The binder covers a patch of β-strands and adjoining loops on a ricin B lectin domain-containing protein from Blattodea, a surface where aromatic and aliphatic side chains lie beside charged ones. The binder itself is a helical miniprotein of 73 residues. All structures and binding outcomes described here come from computational prediction, not from measurement.

Target sequence: MAFYIQSVDNGLYLDVRGENEAAGIDVIVYDFHGKKNQQWRYNNGMIFSKLNNLVIDVDSDNRIVMVEPSETSKQKWYFDDDFTIRNEDGLVLDVQKGSKKAGTQVIAFKKHGEPNQKFRIVPINKVK

Starting binder: SLDEKVAAALLRFAGGGKLSDDDIEALYEMYEEEGDEARLIELMRQVFTEEQLPEKLKEIKRLIKEWKKRKGF

Predicted structure:
């Protein structure tokens, strides 16, 4: 059971860059294609990629990156009713401001509530 | 869509977050108005184990019942 995560601001989808399975690879927004690097699952507070079962984390430069699950505060994410996705440190997923282009970096940033911090959840198996 | 609203509500519920009246209304629509408990359970399997499902479904039913009471049903 998996879902897509779509930016409200630009309609693009959370994506593991280049279908790259290595730890440390950044998360971007990209045009929809539906492959495993755009498919996510949620377990134990962590957001797993279906590509390789790495989880969404935050690096030292506040970039969103894929790493091994370790249940740290930077890997625990919550889906709030204002459409933000917030980690245990209080930072939210943020499509870097000023860009609506495929390939734009996703970062962890202080919440401000603009559309580039808002996401829709799109379940994959609509009919079943 | 209703599926999208319910999926988001379930992710919020799974993370321990507070469900809004809109969240509970979406759960009510799927469970009672559409009568589609099977679809609700399928969406719940996105975020809950089979072992957790009975307790989580019971809690959802309780939330719907309380919401209906507040709305004067």
């Amino acid at each position: 059971m998996a879902f897509y995560i779509q930016s409200v601001d630009n309609g693009l989808y959370l994506d593991v860059r280049g279908e790259n399975e290595a730890a440390g690879i950044d998360v971007i927004v990209y045009d929809f294609h539906g492959k495993k690097n755009q498919q996510w699952r949620y377990n134990n507070g962590m957001i797993f990629s279906k590509l390789n079962n790495l989880v969404i984390d935050v690096d030292s430069d506040n970039r969103i990156v894929m790493v091994e699950p370790s249940e740290t505060s930077k890997q625990k994410w919550y889906f709030d009713d204002d459409f933000t996705i917030r980690n245990e440190d209080g930072l939210v997923l943020d499509v870097q401001k000023g860009s609506k282009k495929a390939g734009t970096q996703v970062i962890a940033f202080k919440k401000h509530g603009e559309p580039n911090q808002k996401f829709r959840i799109v379940p994959i198996n609509k009919v079943k | 869509s209703l599926d999208e609203k319910v999926a988001a509500a379930l992710l919020r519920f799974a993370g321990g977050g507070k469900l809004s009246d809109d969240d509970i209304e979406a759960l009510y629509e799927m469970y009672e108005e559409e009568g589609d408990e099977a679809r609700l359970i399928e969406l719940m399997r996105q975020v809950f184990t089979e072992e957790q499902l009975p307790e989580k479904l019971k809690e959802i039913k309780r939330l719907i019942k309380e919401w209906k009471k507040r709305k004067g049903f």

Each design is made from the best one so far, the baseline, and compared with it.

## Design 1: R39→M

Binder R39, on helix 3, only grazes target N125 and K126. When you put R39→M into the binder, predicted affinity holds. The methionine rests against target V127, apparently trading one marginal contact for another, and the starting binder remains the baseline.

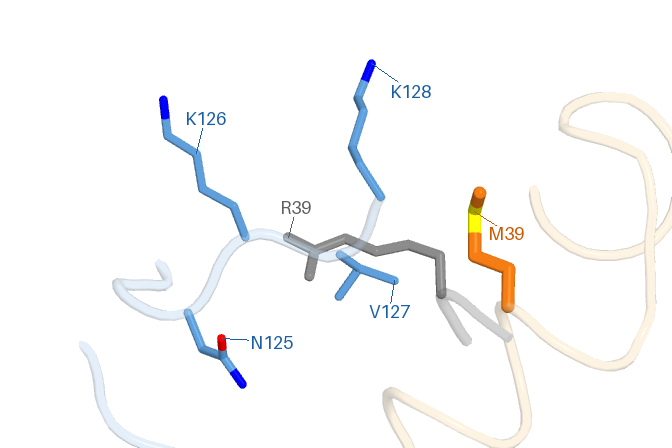
R39→M, with the old side chain in gray, the new one in orange and target N125, K126, V127 and K128 in blue. Here and below, any dashes link polar atoms that lie close in one sampled model; only those that persist from model to model count as bonds in the text.

## Design 2: E4→Y

Binder E4, early in helix 1, lightly brushes the target strand from R120 to P123. Predicted affinity after E4→Y is sharply reduced, and the glutamate stays. The variant cannot be placed reliably, so there are no new contacts to read. An acid probably suits the neighborhood of target R120 better than a bulky neutral ring does.

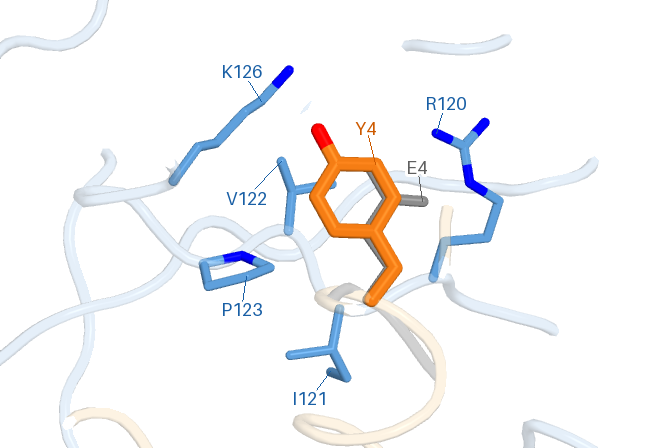
E4→Y laid onto the baseline pose, beside target R120, I121, V122 and P123.

## Design 3: L11→P/D23→T

Binder L11, on helix 1, nestles among target F3, Y42, F79 and I121, while D23 on helix 2 just reaches target D81. The L11→P/D23→T variant shows greatly reduced predicted binding and is dropped. No dependable complex emerges. I suspect the proline, which would both disturb the helix and withdraw hydrophobic surface, although this pair does not separate the two mutations.

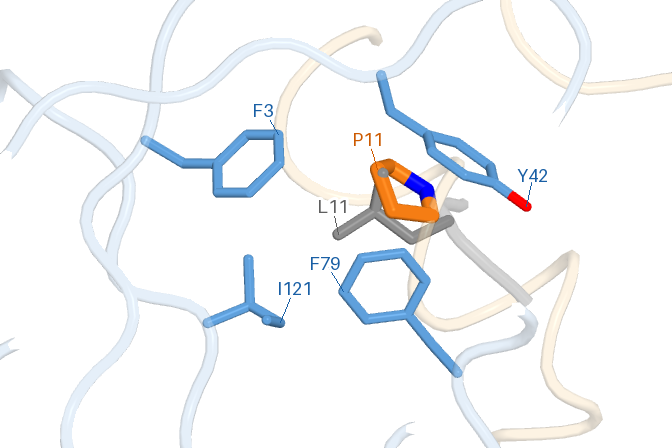
L11→P with target F3, Y42, F79 and I121.

## Design 4: Q46→M

Binder Q46, on helix 3, lies against target M1. Setting Q46→M against the baseline, the advantage in predicted binding goes to the variant, which becomes the new baseline. The methionine keeps the M1 contact and also reaches target F3, while binder V47 settles against target Y42. A flexible nonpolar chain seems to fit this hydrophobic edge better than an amide.

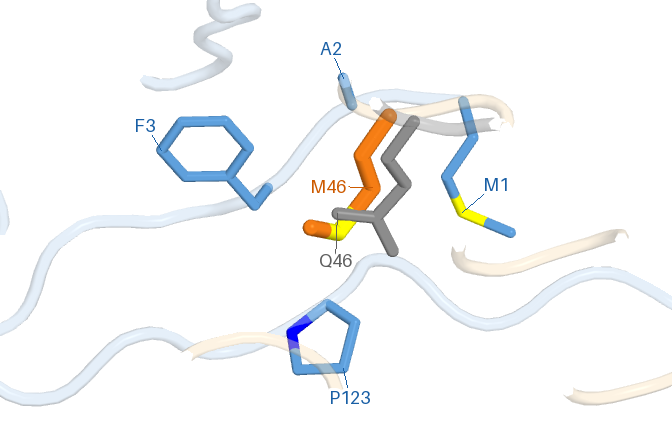
Q46→M with target M1, A2, F3 and P123.

## Design 5: D36→I/M46→F

The binder is altered by D36→I/M46→F, replacing a loop aspartate that has no lasting target contact and the methionine that lies on target M1 and F3. Its predicted grip is thereby loosened, and neither mutation is kept. I36 stays clear of the target, F46 touches M1 but not F3, and binder V47 loses target Y42. The lost packing points to the rigid ring, though the loop mutation may contribute.

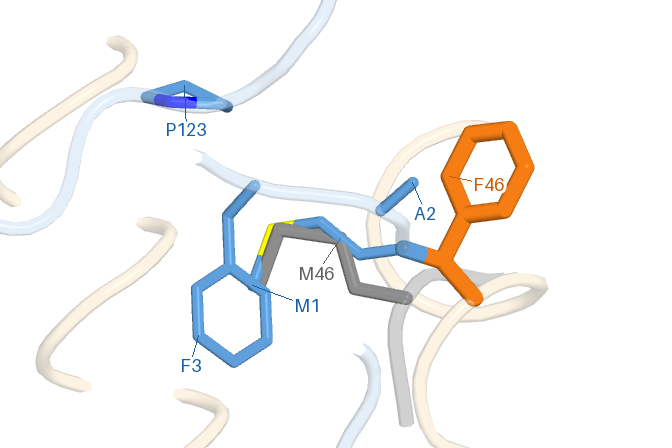
M46→F beside target M1, A2, F3 and P123.

## Design 6: M46→W

Here binder M46, in contact with target M1 and F3, changes alone. According to the structural model, M46→W greatly decreases binding, so methionine stays. The variant has no trustworthy placement on the target. The likely explanation is that an indole is too large and stiff for the space methionine occupies.

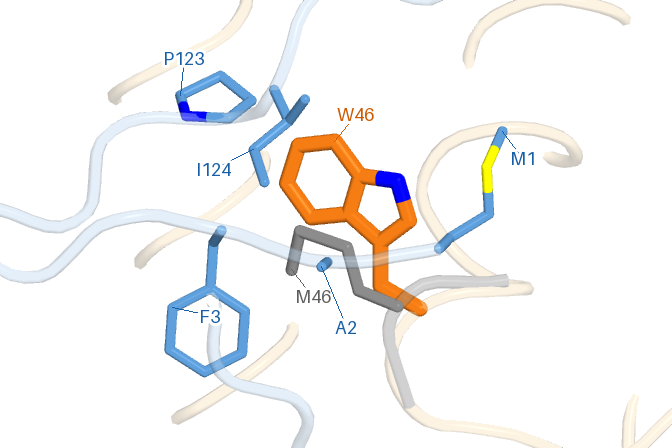
M46→W with target M1, F3, P123 and I124.

## Design 7: A38→V

Binder A38 sits on helix 3 without any persistent target contact. When you put A38→V into the binder, computed affinity stays about level, and the baseline stands. Valine does not engage the target either, which probably explains why the extra bulk matters so little.

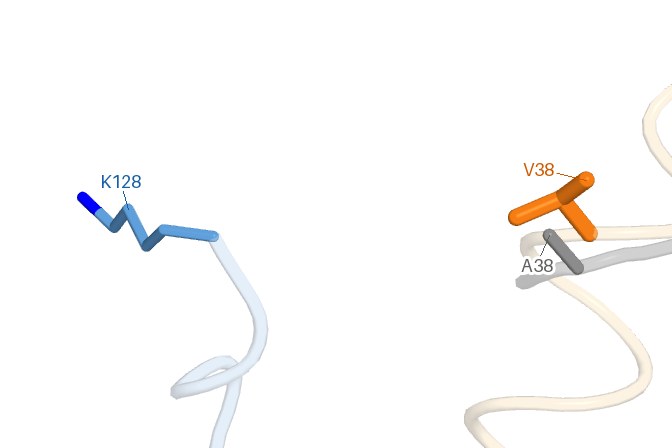
A38→V with target K128.

## Design 8: G17→Q

Binder G17, in the loop after helix 1, has no regular partner on the target. Predicted affinity after G17→Q is improved, and the mutation joins M46 in the baseline. The glutamine lies against target Y78 and hydrogen-bonds to D80 and the backbone of F79. These gains appear to outweigh the loss of packing between binder R12 and target D80.

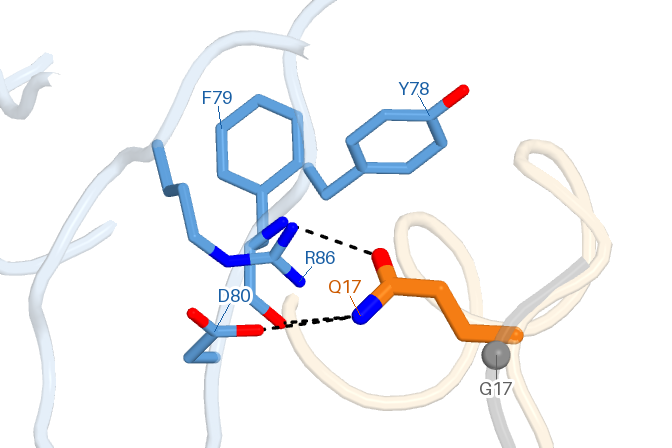
G17→Q with target Y78, F79, D80 and R86.

## Design 9: D23→N/Q52→E

In this baseline, neither binder D23 on helix 2 nor Q52 on helix 4 keeps contact with the target. The D23→N/Q52→E variant shows essentially unchanged predicted binding and is not carried forward. N23 hydrogen-bonds to target D81, while E52 stays out of the interface. A peripheral hydrogen bond may gain little over the bonds to water it replaces.

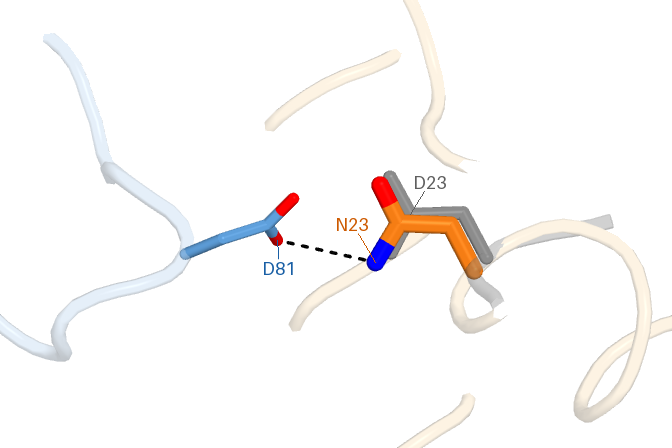
D23→N with target D81.

## Design 10: M46→Q/K56→R

Binder M46 leans on target F3, and K56 on helix 4 has no stable contact. Setting M46→Q/K56→R against the baseline, the predicted advantage stays with the baseline. The restored glutamine leaves F3 to touch target P123 and hydrogen-bond to the backbone of I124, and R56 finds no partner. Taken with design 4, this suggests that nonpolar contact with F3 is worth more than what glutamine offers.

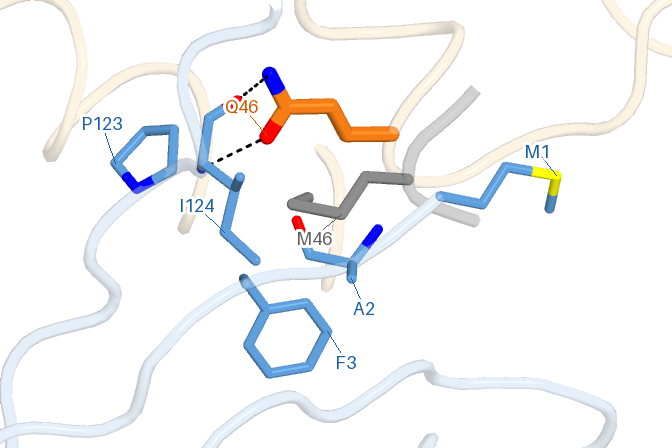
M46→Q with target M1, F3, P123 and I124.

## Design 11: Q17→Y/S20→H

Binder Q17 rests on target Y78 and hydrogen-bonds to D80 and the F79 backbone, while loop residue S20 skims target D81. The binder is altered by Q17→Y/S20→H, and its modelled grip is much loosened, so both are discarded.

Y17 lies against Y78 and D80 and hydrogen-bonds to D80 and R86, and H20 bonds to D81. These plausible contacts do not explain so large a drop. Losing the F79 backbone bond or straining the loop could matter, but neither mutation can be singled out.

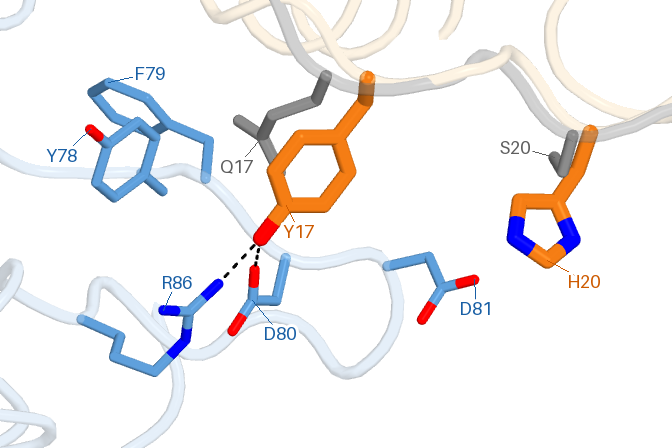
Q17→Y/S20→H with target Y78, F79, D80, D81 and R86.

## Design 12: R12→Y

Binder R12, on helix 1, hydrogen-bonds to the backbone of target F79 and runs alongside F79 and D81. According to the structural model, R12→Y strongly decreases binding, and arginine is retained. The binder adopts a different pose, with Y12 against target P123 and K126. I infer that arginine's reach and positive charge help orient helix 1 beside this acidic stretch.

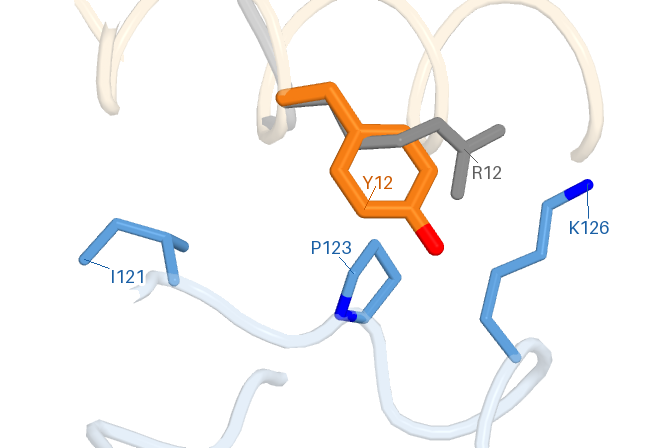
R12→Y, with the baseline binder laid onto the new pose, near target I121, P123 and K126.

## Design 13: D23→N

Binder D23, which has no consistent target contact, now changes by itself. When you put D23→N into the binder, predicted affinity holds, leaving the baseline as it is. N23 again hydrogen-bonds to target D81, and binder S20 does too. As in design 9, extra polar contacts at this rim seem to buy little.

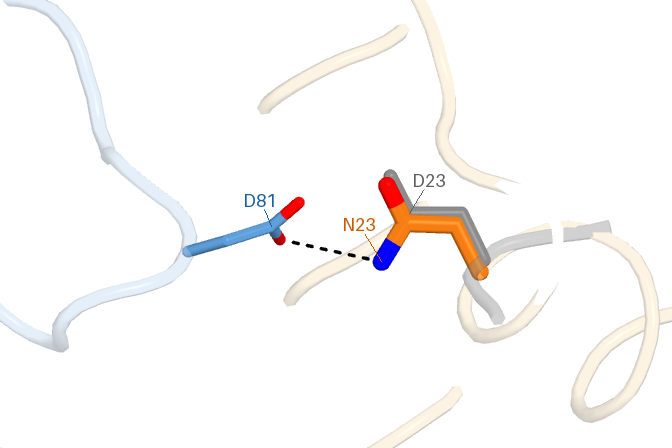
D23→N beside target D81.

## Design 14: A8→H/G15→A

Both positions lie on binder helix 1, where A8 makes no sustained contact and G15 only grazes target Y42 and Y78. Predicted affinity after A8→H/G15→A is improved, and both mutations enter the baseline.

H8 hydrogen-bonds to the backbone of target D80 and sits against F83, while the methyl of A15 meets target Y42. Alanine also generally favors a helix more than glycine does. Either mutation, or both, could account for the gain.

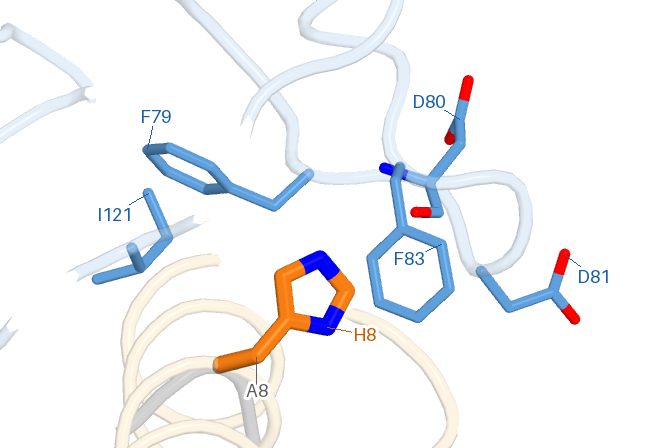
A8→H with target F79, D80, D81, F83 and I121.

## Design 15: M46→I

Binder M46 contacts target M1 and F3 in this baseline. The M46→I variant shows about the same predicted binding, so methionine stays. Isoleucine keeps the contact with F3 and exchanges M1 for target P123. The position apparently accepts another medium-sized aliphatic side chain that can reach F3.

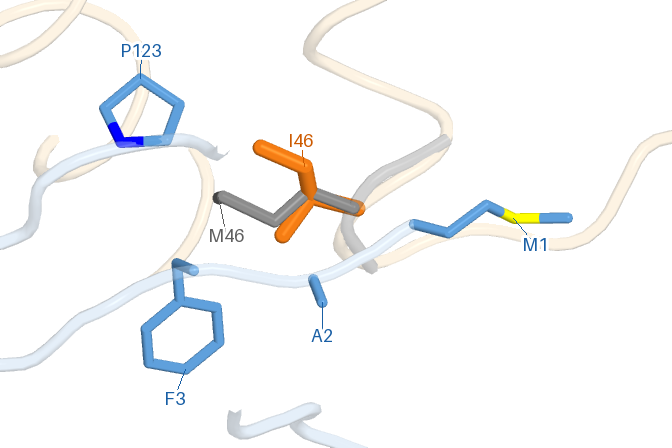
M46→I with target M1, A2, F3 and P123.

## Design 16: R12→N/M46→F

Binder R12 holds the target F79 backbone and lies along F79 and D81, while M46 covers target M1 and F3. Setting R12→N/M46→F against the baseline, predicted binding favors keeping the baseline by a wide margin. No reliable bound arrangement is found. Asparagine is probably too short to stand in for arginine, and phenylalanine was already suspect in design 5, but their shares cannot be separated.

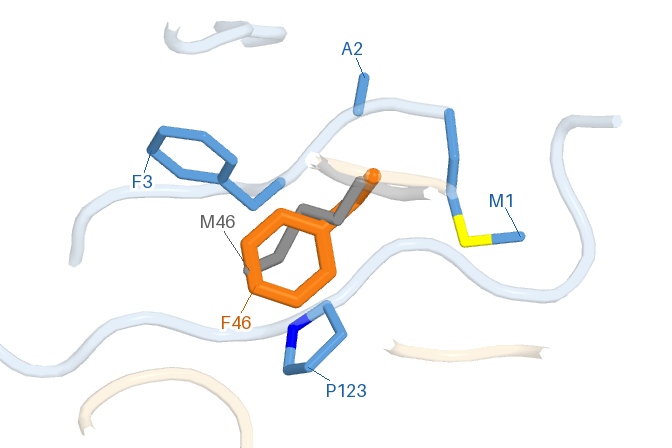
M46→F with target M1, A2, F3 and P123.

## Design 17: E42→D

Binder E42, on helix 3, rests against target M1. The binder is altered by E42→D, and its predicted grip is kept much as it was, so the baseline does not change. The shorter aspartate retains the charge but scarcely reaches M1, suggesting that this contact contributes little.

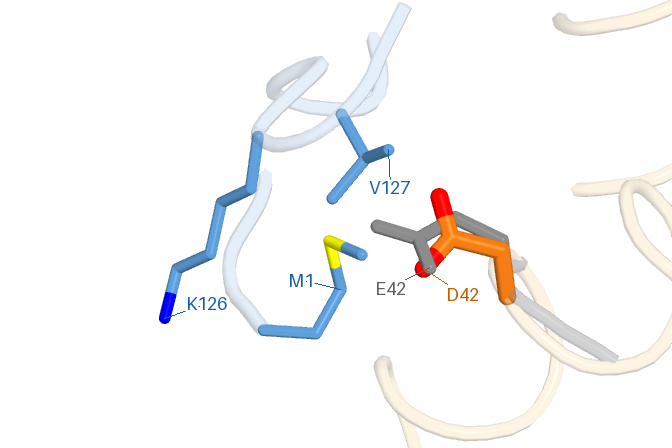
E42→D with target M1, K126 and V127.

## Design 18: L11→K

Binder L11 still sits among target F3, Y42, F79 and I121. According to the structural model, L11→K severely decreases binding, and leucine stays. The variant cannot be positioned with any certainty. Lysine is comfortable in a helix, so the likely cost is pushing a charge into a hydrophobic cluster.

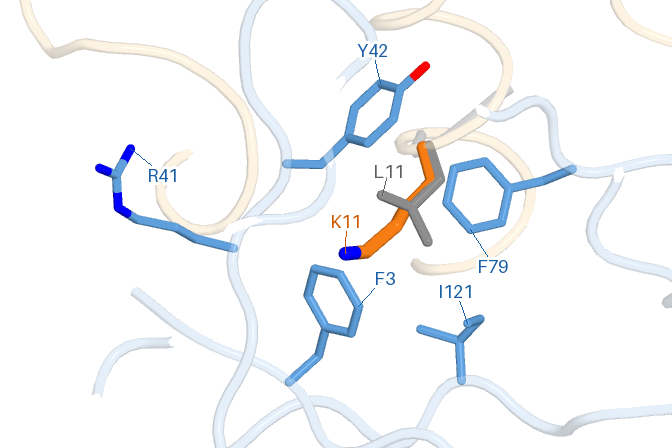
L11→K laid onto the baseline pose, with target F3, R41, Y42, F79 and I121.

## Design 19: Q17→I

Binder Q17 lies on target Y78 and hydrogen-bonds to the F79 backbone. When you put Q17→I into the binder, predicted affinity falls, and glutamine is kept. Isoleucine makes only glancing contact with F79, and its side chain cannot hydrogen-bond. Binder A15 picks up target Y78, but that seems too little to compensate.

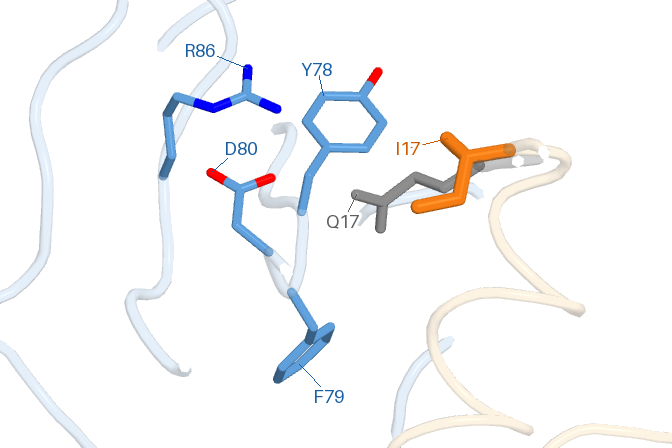
Q17→I with target Y78, F79, D80 and R86.

## What the predictions favor

The best overall is design 14, which carries A8→H/G15→A/G17→Q/Q46→M. It is predicted to bind far better than the starting binder, and its interface is modelled with confidence.

Its sequence: SLDEKVAHALLRFAAGQKLSDDDIEALYEMYEEEGDEARLIELMRMVFTEEQLPEKLKEIKRLIKEWKKRKGF

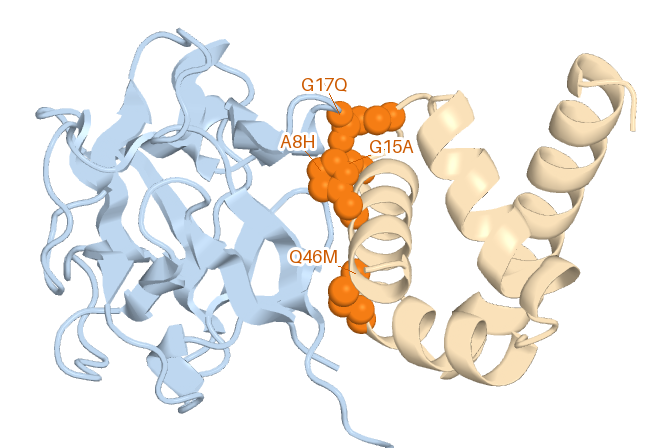
The whole complex, with the target in pale blue, the binder in pale orange and the side chains from A8→H/G15→A/G17→Q/Q46→M as orange spheres.

The predictions favor a hydrophobic center on binder helix 1. L11 fits among target F3, Y42, F79 and I121, flanked by small side chains, with A7 on target P123 and A14 and A15 on Y42. Helix 3 extends this surface through L43 on P123, V47 on Y42 and position 46 on F3. A medium aliphatic residue serves best at 46, with methionine and isoleucine about equal.

Beside that center, the models favor polar side chains that reach the target's backbone while lying against its aromatic residues. Binder R12 and Q17 both bond to the F79 backbone, with Q17 also covering Y78. H8 bonds to the D80 backbone and touches F83, though its benefit is seen only together with A15. Glutamate is preferred to tyrosine at binder position 4, and in the best design it forms a salt bridge with target R120.

The predictions argue against lysine at binder position 11, tyrosine at 4 or 12, isoleucine at 17, and tryptophan or glutamine at 46. Proline at 11, asparagine at 12, phenylalanine at 46 and Q17→Y/S20→H also look unfavorable, on the evidence of paired mutations only. Peripheral changes such as D23→N, A38→V, R39→M and E42→D leave predicted binding about where it was, even when they add a contact.